# Reshaping a Nanobody Interface on a Vibrio CENP-V/GFA Domain Protein

The surface covered by the binder is built largely from β-strands of the target, with neighbouring loops adding acidic residues at its margins. Oily side chains, exposed strand backbone and negative charge lie close together there. The target is a CENP-V/GFA domain-containing protein from Vibrio, and the binder is a nanobody, a single antibody domain. Structures and outcomes alike are computed; nothing here has been tested at the bench.

Target sequence: MANTGKCLCGNVSLTVESVTGEVLACHCQSCRRWASGAFMPFNAGESIALDGVDSIKIHQSSDHGERAFCSNCGSSLYFFYKPDSTYMVSTGLFEDTSSFSLTKQIFTEEKPSFYELS

Starting nanobody sequence: DVQLVESGGGLVNPGGSLRLSCAASGRTISDDNVGWFRQAPGKEREFVVAINGGGRTLDAVSLEGRFTISRDNAKNTVYLQINSLRPEDTAVYYCASVTLSKRAIIIGRAKYEYWGQGTLVTVSS

Predicted complex (target, then binder):
């Protein structure tokens, strides 16, 4: 349960081996177009388990990355970074966020000035 | 003594097709997640396609649907049909299996427990 997240409509469940507490915020334009803010995943490593695959759509958003989302409700699921074979899983899928801590921000040079993260 | 044995690799011309087989012994894989992976020279082993025990599949989007997985439980065997072959498909192809959940599809290489030795596919340039 604690290592399983669900999309907004519940059609997709995503299970990771462990939920690391280290959350990254990405401010690049692609992430902001996708998330309407920083995309804030955690590193789930090189393997994940997916239930509800009929409701999963994957978009190759660059040569290096794939973005998966629920085709019914639009929830972001993960960004797959091809060079490292790493699944960066959306923290928003998880109800229990008590172990999450924002530890890193990237592409801060692309962050618009209207918001700040501490 | 669990073994997965891939076969069916070889040299093909661009635009051709191949069917790879993954025969299992020492355990029944009918309820397993079975995945195909490939490793080109100098590159990391990458995910191609997987099938769960319920017959649901998920493939790598970059492969444009050219790779189809299927399962024959009577023969304890999984297949990979590769169509419209391109030189960049040249790689050693591996099958792998894991028993975690009948409903979930396991993607990525880290959770797979049993691996075959691989079969080489070479697409002439």
């Amino acid at each position: 349960m604690a290592n399983t997240g669900k999309c907004l409509c519940g059609n997709v469940s995503l299970t990771v081996e462990s939920v690391t507490g280290e959350v990254l915020a990405c401010h690049c334009q692609s992430c902001r177009r996708w998330a309407s803010g920083a995309f804030m995943p955690f590193n789930a490593g090189e393997s994940i388990a997916l239930d509800g695959v009929d409701s999963i759509k994957i978009h190759q958003s660059s040569d290096h990355g794939e973005r998966a989302f629920c085709s019914n409700c639009g929830s972001s699921l993960y960004f797959f970074y091809k060079p490292d074979s790493t699944y960066m899983v959306s923290t928003g899928l998880f109800e229990d966020t008590s172990s999450f801590s924002l530890t890193k921000q990237i592409f801060t040079e692309e962050k618009p000035s209207f918001y700040e993260l501490s | 003594d669990v073994q997965l044995v891939e076969s069916g690799g070889g040299l093909v011309n661009p635009g051709g097709s191949l069917r790879l087989s993954c025969a299992a012994s020492g355990r029944t894989i009918s309820d397993d997640n079975v995945g195909w992976f490939r490793q080109a020279p100098g590159k990391e082993r990458e995910f191609v396609v997987a099938i769960n025990g319920g017959g649901r599949t998920l493939d790598a989007v970059s492969l444009e649907g050219r790779f189809t997985i299927s399962r024959d439980n009577a023969k304890n065997t999984v297949y990979l049909q590769i169509n419209s072959l391109r030189p960049e498909d040249t790689a050693v192809y591996y099958c792998a299996s894991v028993t975690l959940s009948k409903r979930a599809i396991i993607i990525g290489r880290a959770k797979y427990e049993y691996w075959g030795q691989g079969t080489l596919v070479t697409v002439s340039s």

Residues are numbered sequentially along each chain as shown, not by an antibody scheme.

In the starting model, the nanobody's CDR3 runs along the target's strand residues Ser47 to Asp51. Backbone hydrogen bonds join the two chains, and Ile105, Ile106 and Ile107 of the binder add oily contacts. Arg109 forms a salt bridge with the target's Glu46, and Arg103 forms one with its Asp51. From CDR2, Arg56 pairs with the target's Asp54 and Leu58 rests on its Ile58, which the framework residue Val61 also touches.

Each step below applies one or more replacements to the working design, the best design so far.

## 1. Gly108Tyr

Gly108Tyr makes predicted binding much weaker, and the working design stays as it was. Gly108 sits in CDR3, where its backbone hydrogen-bonds to the target's Ser47. With tyrosine the model finds no placement it trusts, so the fate of that bond cannot be read. A likely reason is size: a large ring now has to fit where glycine has no side chain at all.

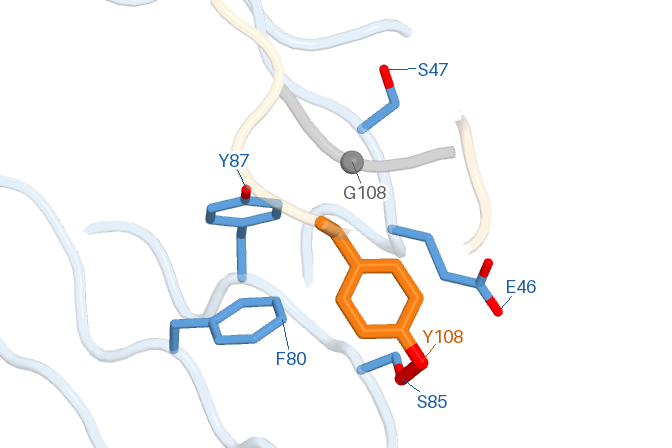
Gly108Tyr, with the old side chain in gray, the new one in orange and the target's Glu46, Ser47, Phe80, Ser85 and Tyr87 in blue. The close-ups each come from a single predicted structure, whose polar contacts are dashed; the text follows the consensus of the predictions, so the two can differ.

## 2. Arg56Trp + Ile105Leu + Gly108Lys + Ala110Leu

With Arg56Trp, Ile105Leu, Gly108Lys and Ala110Leu together, the modelled interaction gets much weaker, and none is kept. Before the change, Arg56 pairs with the target's Asp54 and lies against Val53, which Ile105 also touches while its backbone bonds to that of Leu50. Ala110 rests on the target's Glu46. None of these contacts can be followed into the variant, whose pose is unreliable. Gly108Lys may contribute by placing a long side chain where there was none, but the four effects are not separated.

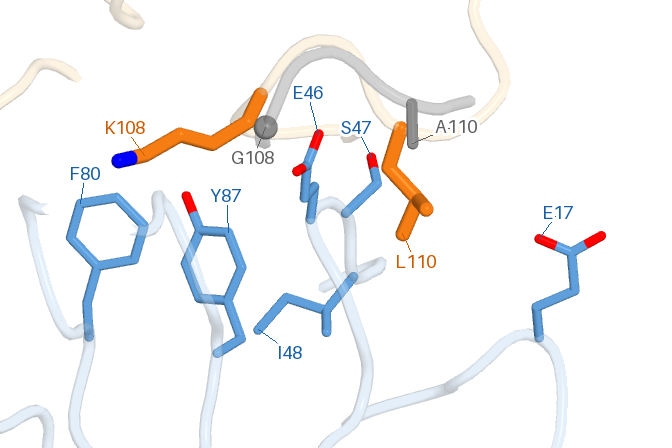
Gly108Lys and Ala110Leu, laid onto the earlier design's pose, near the target's Glu17, Glu46, Ser47, Ile48, Phe80 and Tyr87.

## 3. Arg56Val

Arg56Val leaves predicted binding about the same, so the working design keeps Arg56. This CDR2 arginine forms a salt bridge with the target's Asp54 and packs against its Val53. Valine gives up the charge pairing but still touches Val53. Elsewhere, the binder's Leu58 now reaches Val53 too, and Ile105 gains contact with the target's Leu50. The extra oily contact perhaps offsets the lost salt bridge.

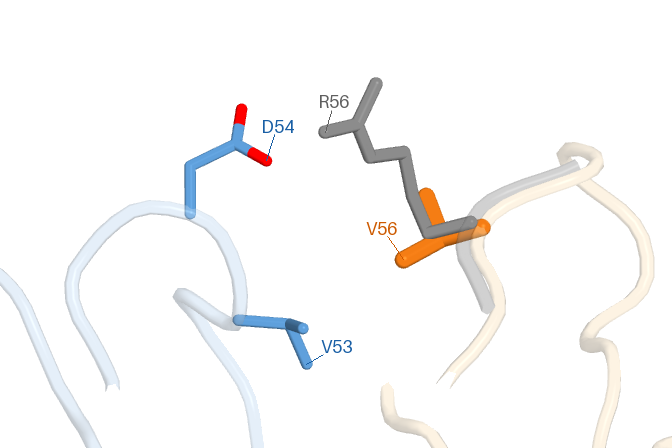
Arg56Val beside the target's Val53 and Asp54.

## 4. Arg56Pro + Ile105Thr + Ile107Leu + Lys111Arg

Arg56Pro, Ile105Thr, Ile107Leu and Lys111Arg, made together, bring much weaker predicted binding and are all dropped. Ile107 is a central CDR3 residue: its backbone bonds to the target's Ser47 and Ile48, and its side chain sits among Ile48, Leu50, Tyr78 and Tyr87. Lys111, near the end of the loop, touches Ser47 and bonds to it through its backbone. Arg56 and Ile105 begin with the contacts already described. The variant has no dependable pose. One plausible weakness is Ile105Thr, which sets a more polar side chain against the target's oily Val53, though the blame cannot be assigned within the group.

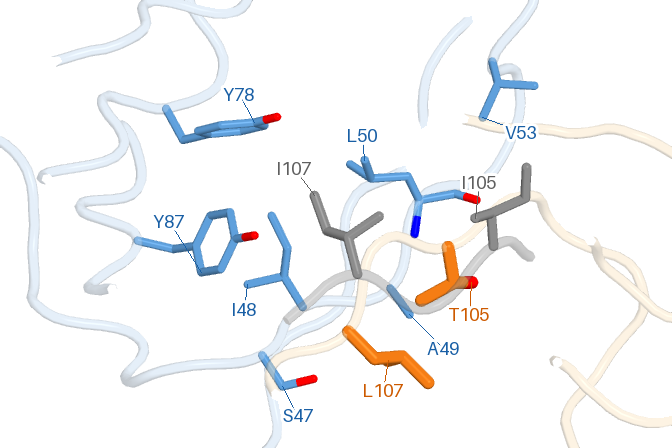
Ile105Thr and Ile107Leu, laid onto the earlier design's pose, near the target's Ser47, Ile48, Ala49, Leu50, Val53, Tyr78 and Tyr87.

## 5. Lys111Leu

Lys111Leu makes the modelled interaction stronger, a plain gain, and Leu111 enters the working design. The backbone hydrogen bond to the target's Ser47 survives, as does the side chain's contact with that residue. Leucine also lies against the target's Glu17, which lysine did not touch. The gain may come from burying an oily side chain at lower cost than a charged one.

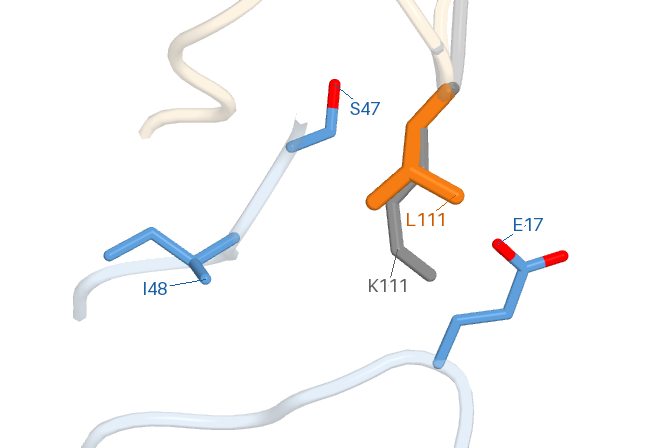
Lys111Leu beside the target's Glu17, Ser47 and Ile48.

## 6. Arg56Met + Leu58Gly + Ile106Thr + Gly108Thr

Arg56Met, Leu58Gly, Ile106Thr and Gly108Thr together leave predicted binding much weaker, and the working design does not change. In that design, Arg56 holds its salt bridge with the target's Asp54, Leu58 covers Ile58, and Ile106 packs on Ala49. The backbone of Gly108 now bonds to the target's Tyr87 as well as Ser47. The variant's placement is too uncertain to show which contacts remain. Leu58Gly probably hurts, since it removes the whole side chain that covered Ile58, but its share is unknown.

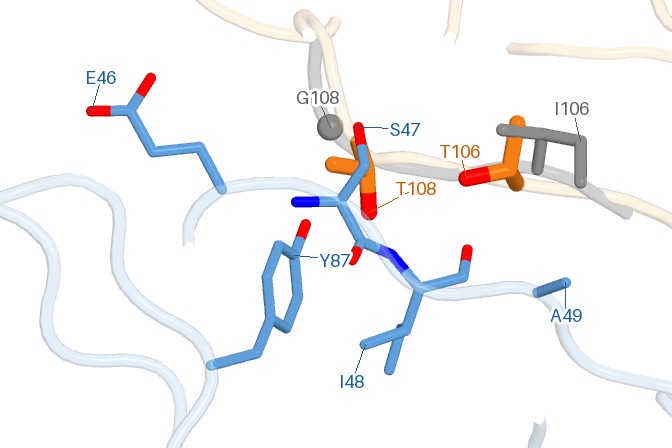
Ile106Thr and Gly108Thr, laid onto the earlier design's pose, near the target's Glu46, Ser47, Ile48, Ala49 and Tyr87.

## 7. Arg56Trp + Arg109Leu + Ala110Gly + Leu111Val

Arg56Trp, Arg109Leu, Ala110Gly and Leu111Val, taken together, give a much weaker modelled interaction; all four are set aside. Arg109 has the most to lose: it forms a salt bridge with the target's Glu46, and its backbone bonds to both Glu46 and Ser47. Next to it, Ala110 touches Glu46 and bonds to Ser47 through its backbone, while Leu111 lies on Glu17 and Ser47. No trustworthy pose replaces this arrangement. Arg109Leu removes the positive charge facing Glu46, a likely but unisolated cost.

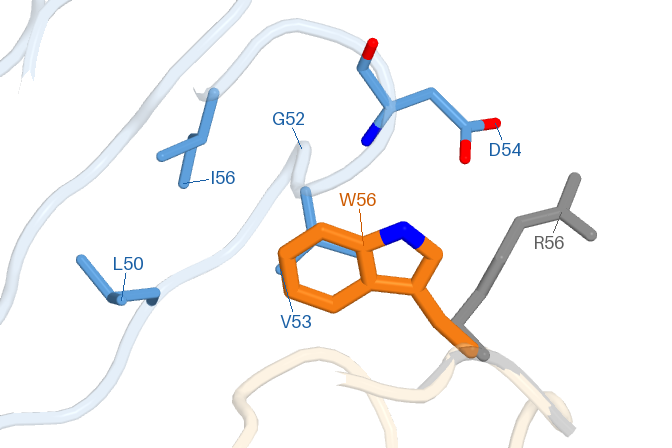
Arg56Trp, laid onto the earlier design's pose, near the target's Leu50, Gly52, Val53, Asp54 and Ile56.

## 8. Ile106Trp

Ile106Trp weakens predicted binding greatly, so Ile106 remains. This CDR3 isoleucine packs against the target's Ala49, a small residue in the strand. With tryptophan in its place, the model cannot settle on how the two proteins meet. The simplest inference is that the much larger double ring does not fit in the space isoleucine fills.

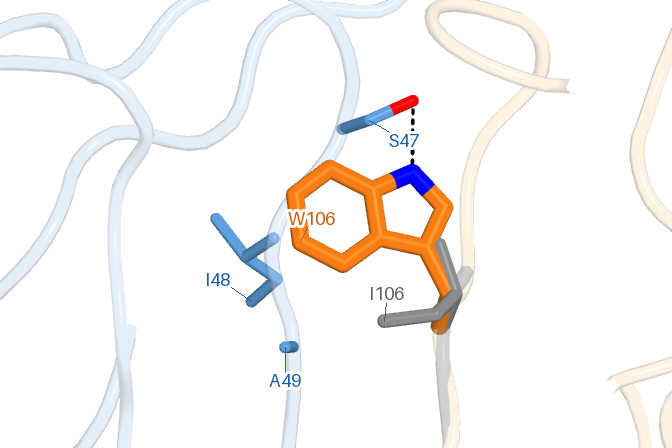
Ile106Trp beside the target's Ser47, Ile48 and Ala49.

## 9. Leu58Glu

Leu58Glu results in much weaker predicted binding, and the working design retains Leu58. From CDR2, this leucine makes an oily contact with the target's Ile58. The glutamate variant yields no pose firm enough to show what becomes of it. Negative charge is a poor partner for an oily isoleucine, which probably accounts for at least part of the loss.

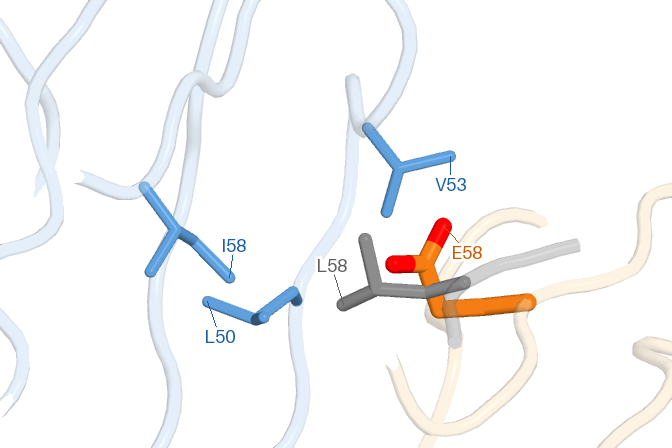
Leu58Glu beside the target's Leu50, Val53 and Ile58.

## 10. Gly108Ala

Gly108Ala makes the modelled interaction much weaker, and Gly108 stays. The replacement adds only a methyl group to a residue whose backbone bonds to the target's Ser47 and Tyr87. Alanine could in principle form the same backbone bonds, yet confidence in the pose is lost. This suggests that the spot has little room for even the smallest side chain.

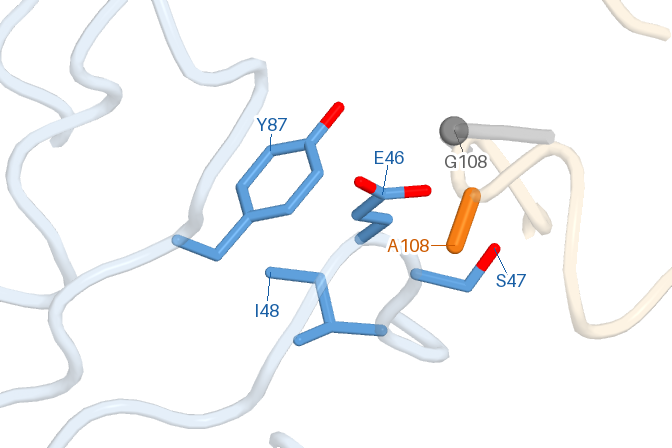
Gly108Ala, laid onto the earlier design's pose, near the target's Glu46, Ser47, Ile48 and Tyr87.

## 11. Arg103Tyr + Ile107Val + Gly108Ile + Leu111Met

Arg103Tyr, Ile107Val, Gly108Ile and Leu111Met together produce much weaker predicted binding, and none is carried forward. In the working design, Arg103 packs against the target's Asp51, Ile107 sits on Ile48, Leu50 and Tyr87, and Leu111 covers Glu17 and Ser47. The backbones of residues 107, 108 and 111 all bond to the target. The model gives no reliable view of these contacts afterwards. Gly108Ile is a reasonable suspect, because it adds still more bulk than alanine at that position, but the other three replacements may also matter.

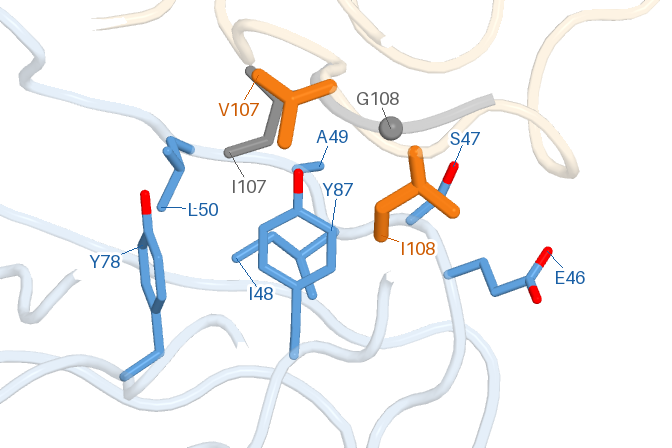
Ile107Val and Gly108Ile, laid onto the earlier design's pose, near the target's Glu46, Ser47, Ile48, Ala49, Leu50, Tyr78 and Tyr87.

## 12. Ile106Tyr

Ile106Tyr brings a large drop in predicted binding, and the working design is unchanged. The isoleucine's contact is again the one with the target's Ala49. Tyrosine is smaller than tryptophan but still much larger than isoleucine, and it too leaves the pose unresolved. Lack of room remains a sensible inference.

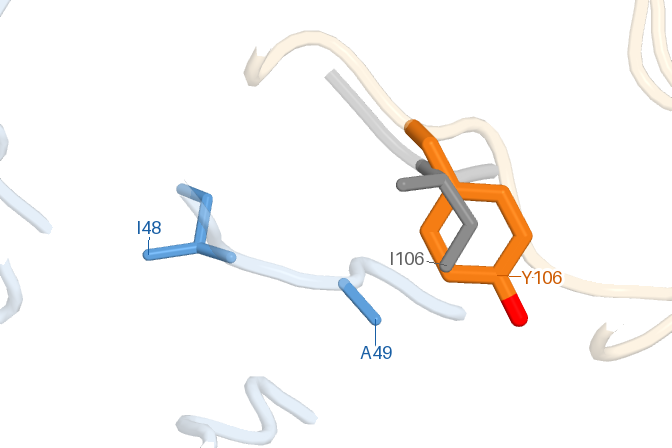
Ile106Tyr beside the target's Ile48 and Ala49.

## 13. Thr28Ser + Arg103Ser + Ala104Thr + Ile105Leu

Thr28Ser, Arg103Ser, Ala104Thr and Ile105Leu together make predicted binding plainly stronger, and all four join the working design. In CDR3, Arg103 only packs against the target's Asp51, whereas Ser103 hydrogen-bonds to it. Ala104 has only slight contact with the target, but Thr104 bonds to Asp51 through both its backbone and its side chain. Leu105 keeps what Ile105 had: the backbone pairing with Leu50 and the packing on Val53. Residue 28, in CDR1, has no steady contact with the target before or after. Elsewhere, the binder's Leu58 gains contact with Val53, and Arg109 now packs on Glu46. Small polar groups facing Asp51 may help, but the gain belongs to the set.

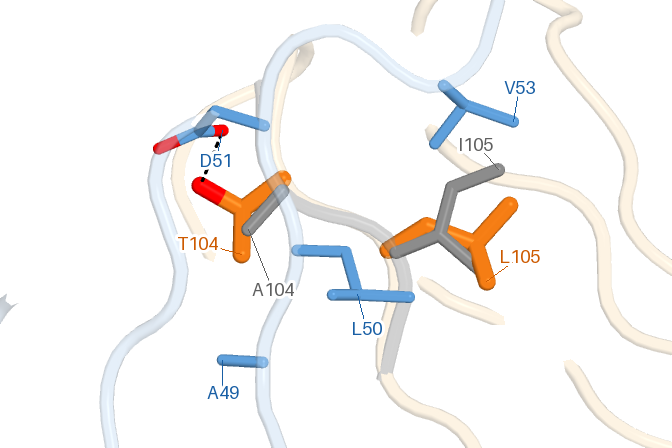
Ala104Thr and Ile105Leu beside the target's Ala49, Leu50, Asp51 and Val53.

## 14. Leu105Glu

Leu105Glu leaves the modelled interaction much weaker, so Leu105 is kept. The leucine packs on the target's Val53, and its backbone pairs with that of Leu50. With glutamate, no convincing pose emerges. The probable problem is a charged side chain facing an oily valine.

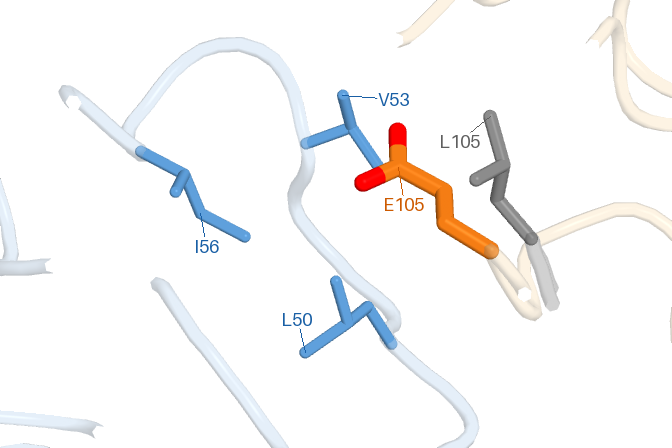
Leu105Glu, laid onto the earlier design's pose, near the target's Leu50, Val53 and Ile56.

## 15. Ile107Phe

Ile107Phe causes much weaker predicted binding, and Ile107 stays in place. Its side chain lies among the target's Ile48, Leu50, Tyr78 and Tyr87, while its backbone bonds to Ser47 and Ile48. Phenylalanine is oily too, yet the model loses its grip on the arrangement. Oiliness alone therefore seems insufficient; the bulkier ring may not fit among these residues.

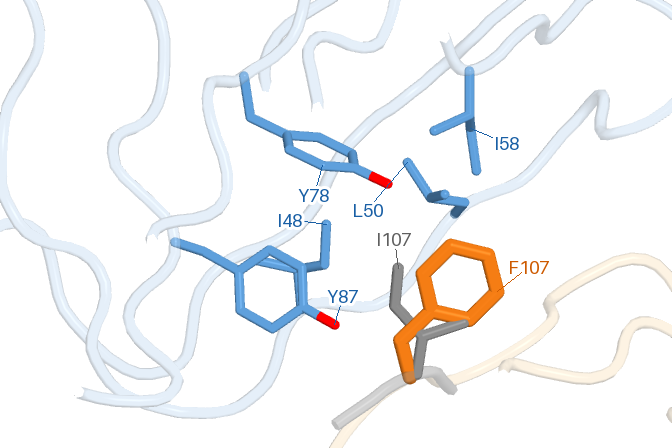
Ile107Phe beside the target's Ile48, Leu50, Ile58, Tyr78 and Tyr87.

## 16. Leu100Val

Leu100Val makes predicted binding plainly stronger, and Val100 enters the working design. Residue 100 lies in CDR3 but has no steady contact with the target, either as leucine or as valine. The contacts therefore do not explain the gain.

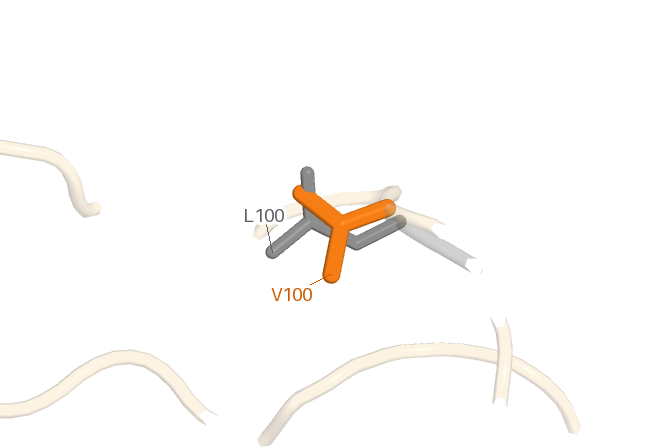
Leu100Val, with no target residue close enough to be drawn.

## The final design and what the target favors

The working design after Leu100Val is the best overall, and its predicted binding is much stronger than that of the starting nanobody. It carries Thr28Ser, Leu100Val, Arg103Ser, Ala104Thr, Ile105Leu and Lys111Leu.

Final nanobody sequence: DVQLVESGGGLVNPGGSLRLSCAASGRSISDDNVGWFRQAPGKEREFVVAINGGGRTLDAVSLEGRFTISRDNAKNTVYLQINSLRPEDTAVYYCASVTVSKSTLIIGRALYEYWGQGTLVTVSS

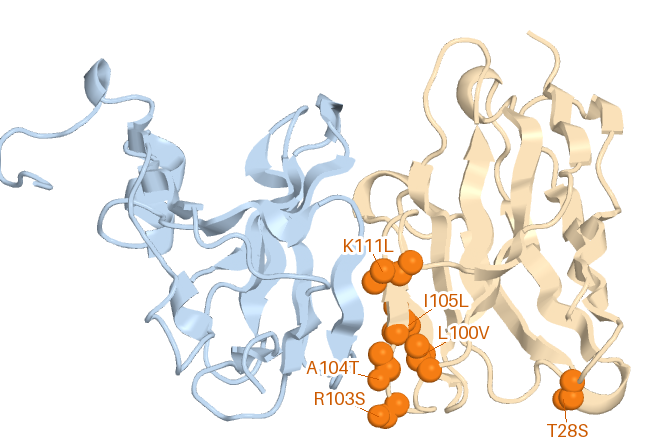
The whole final complex, with the target in pale blue, the binder in pale orange and the side chains that differ from the start as orange spheres.

The predictions favor a CDR3 that lies along the target's strand from Glu46 to Asp51, held by backbone hydrogen bonds and fitted with side chains of the right size. Position 108 wants glycine: alanine and tyrosine each fail alone, and every larger set containing a replacement there fails too. Positions 106 and 107 favor isoleucine, against Ala49 and among Ile48, Leu50, Tyr78 and Tyr87 respectively. Aromatic replacements tested alone are best avoided at both; smaller or reshaped aliphatic ones at 107 were tried only in groups.

Position 105 calls for an oily side chain against Val53. Leucine serves in a successful set, while glutamate fails alone. Position 58 likewise suits leucine over the target's Ile58, and glutamate should be avoided. At 111, leucine is favored over lysine, although its contact with Glu17 is absent from the final model.

Near Asp51, serine at 103 and threonine at 104 look promising, though only as part of a set. Arg109 matches the negative charge of Glu46 and is worth keeping, but its loss was never tested alone. Position 56 is more forgiving: arginine pairs with Asp54, yet valine does about as well. Finally, the gain at position 100 is a reminder that residues without target contacts can still matter to the prediction, for reasons the contacts do not reveal.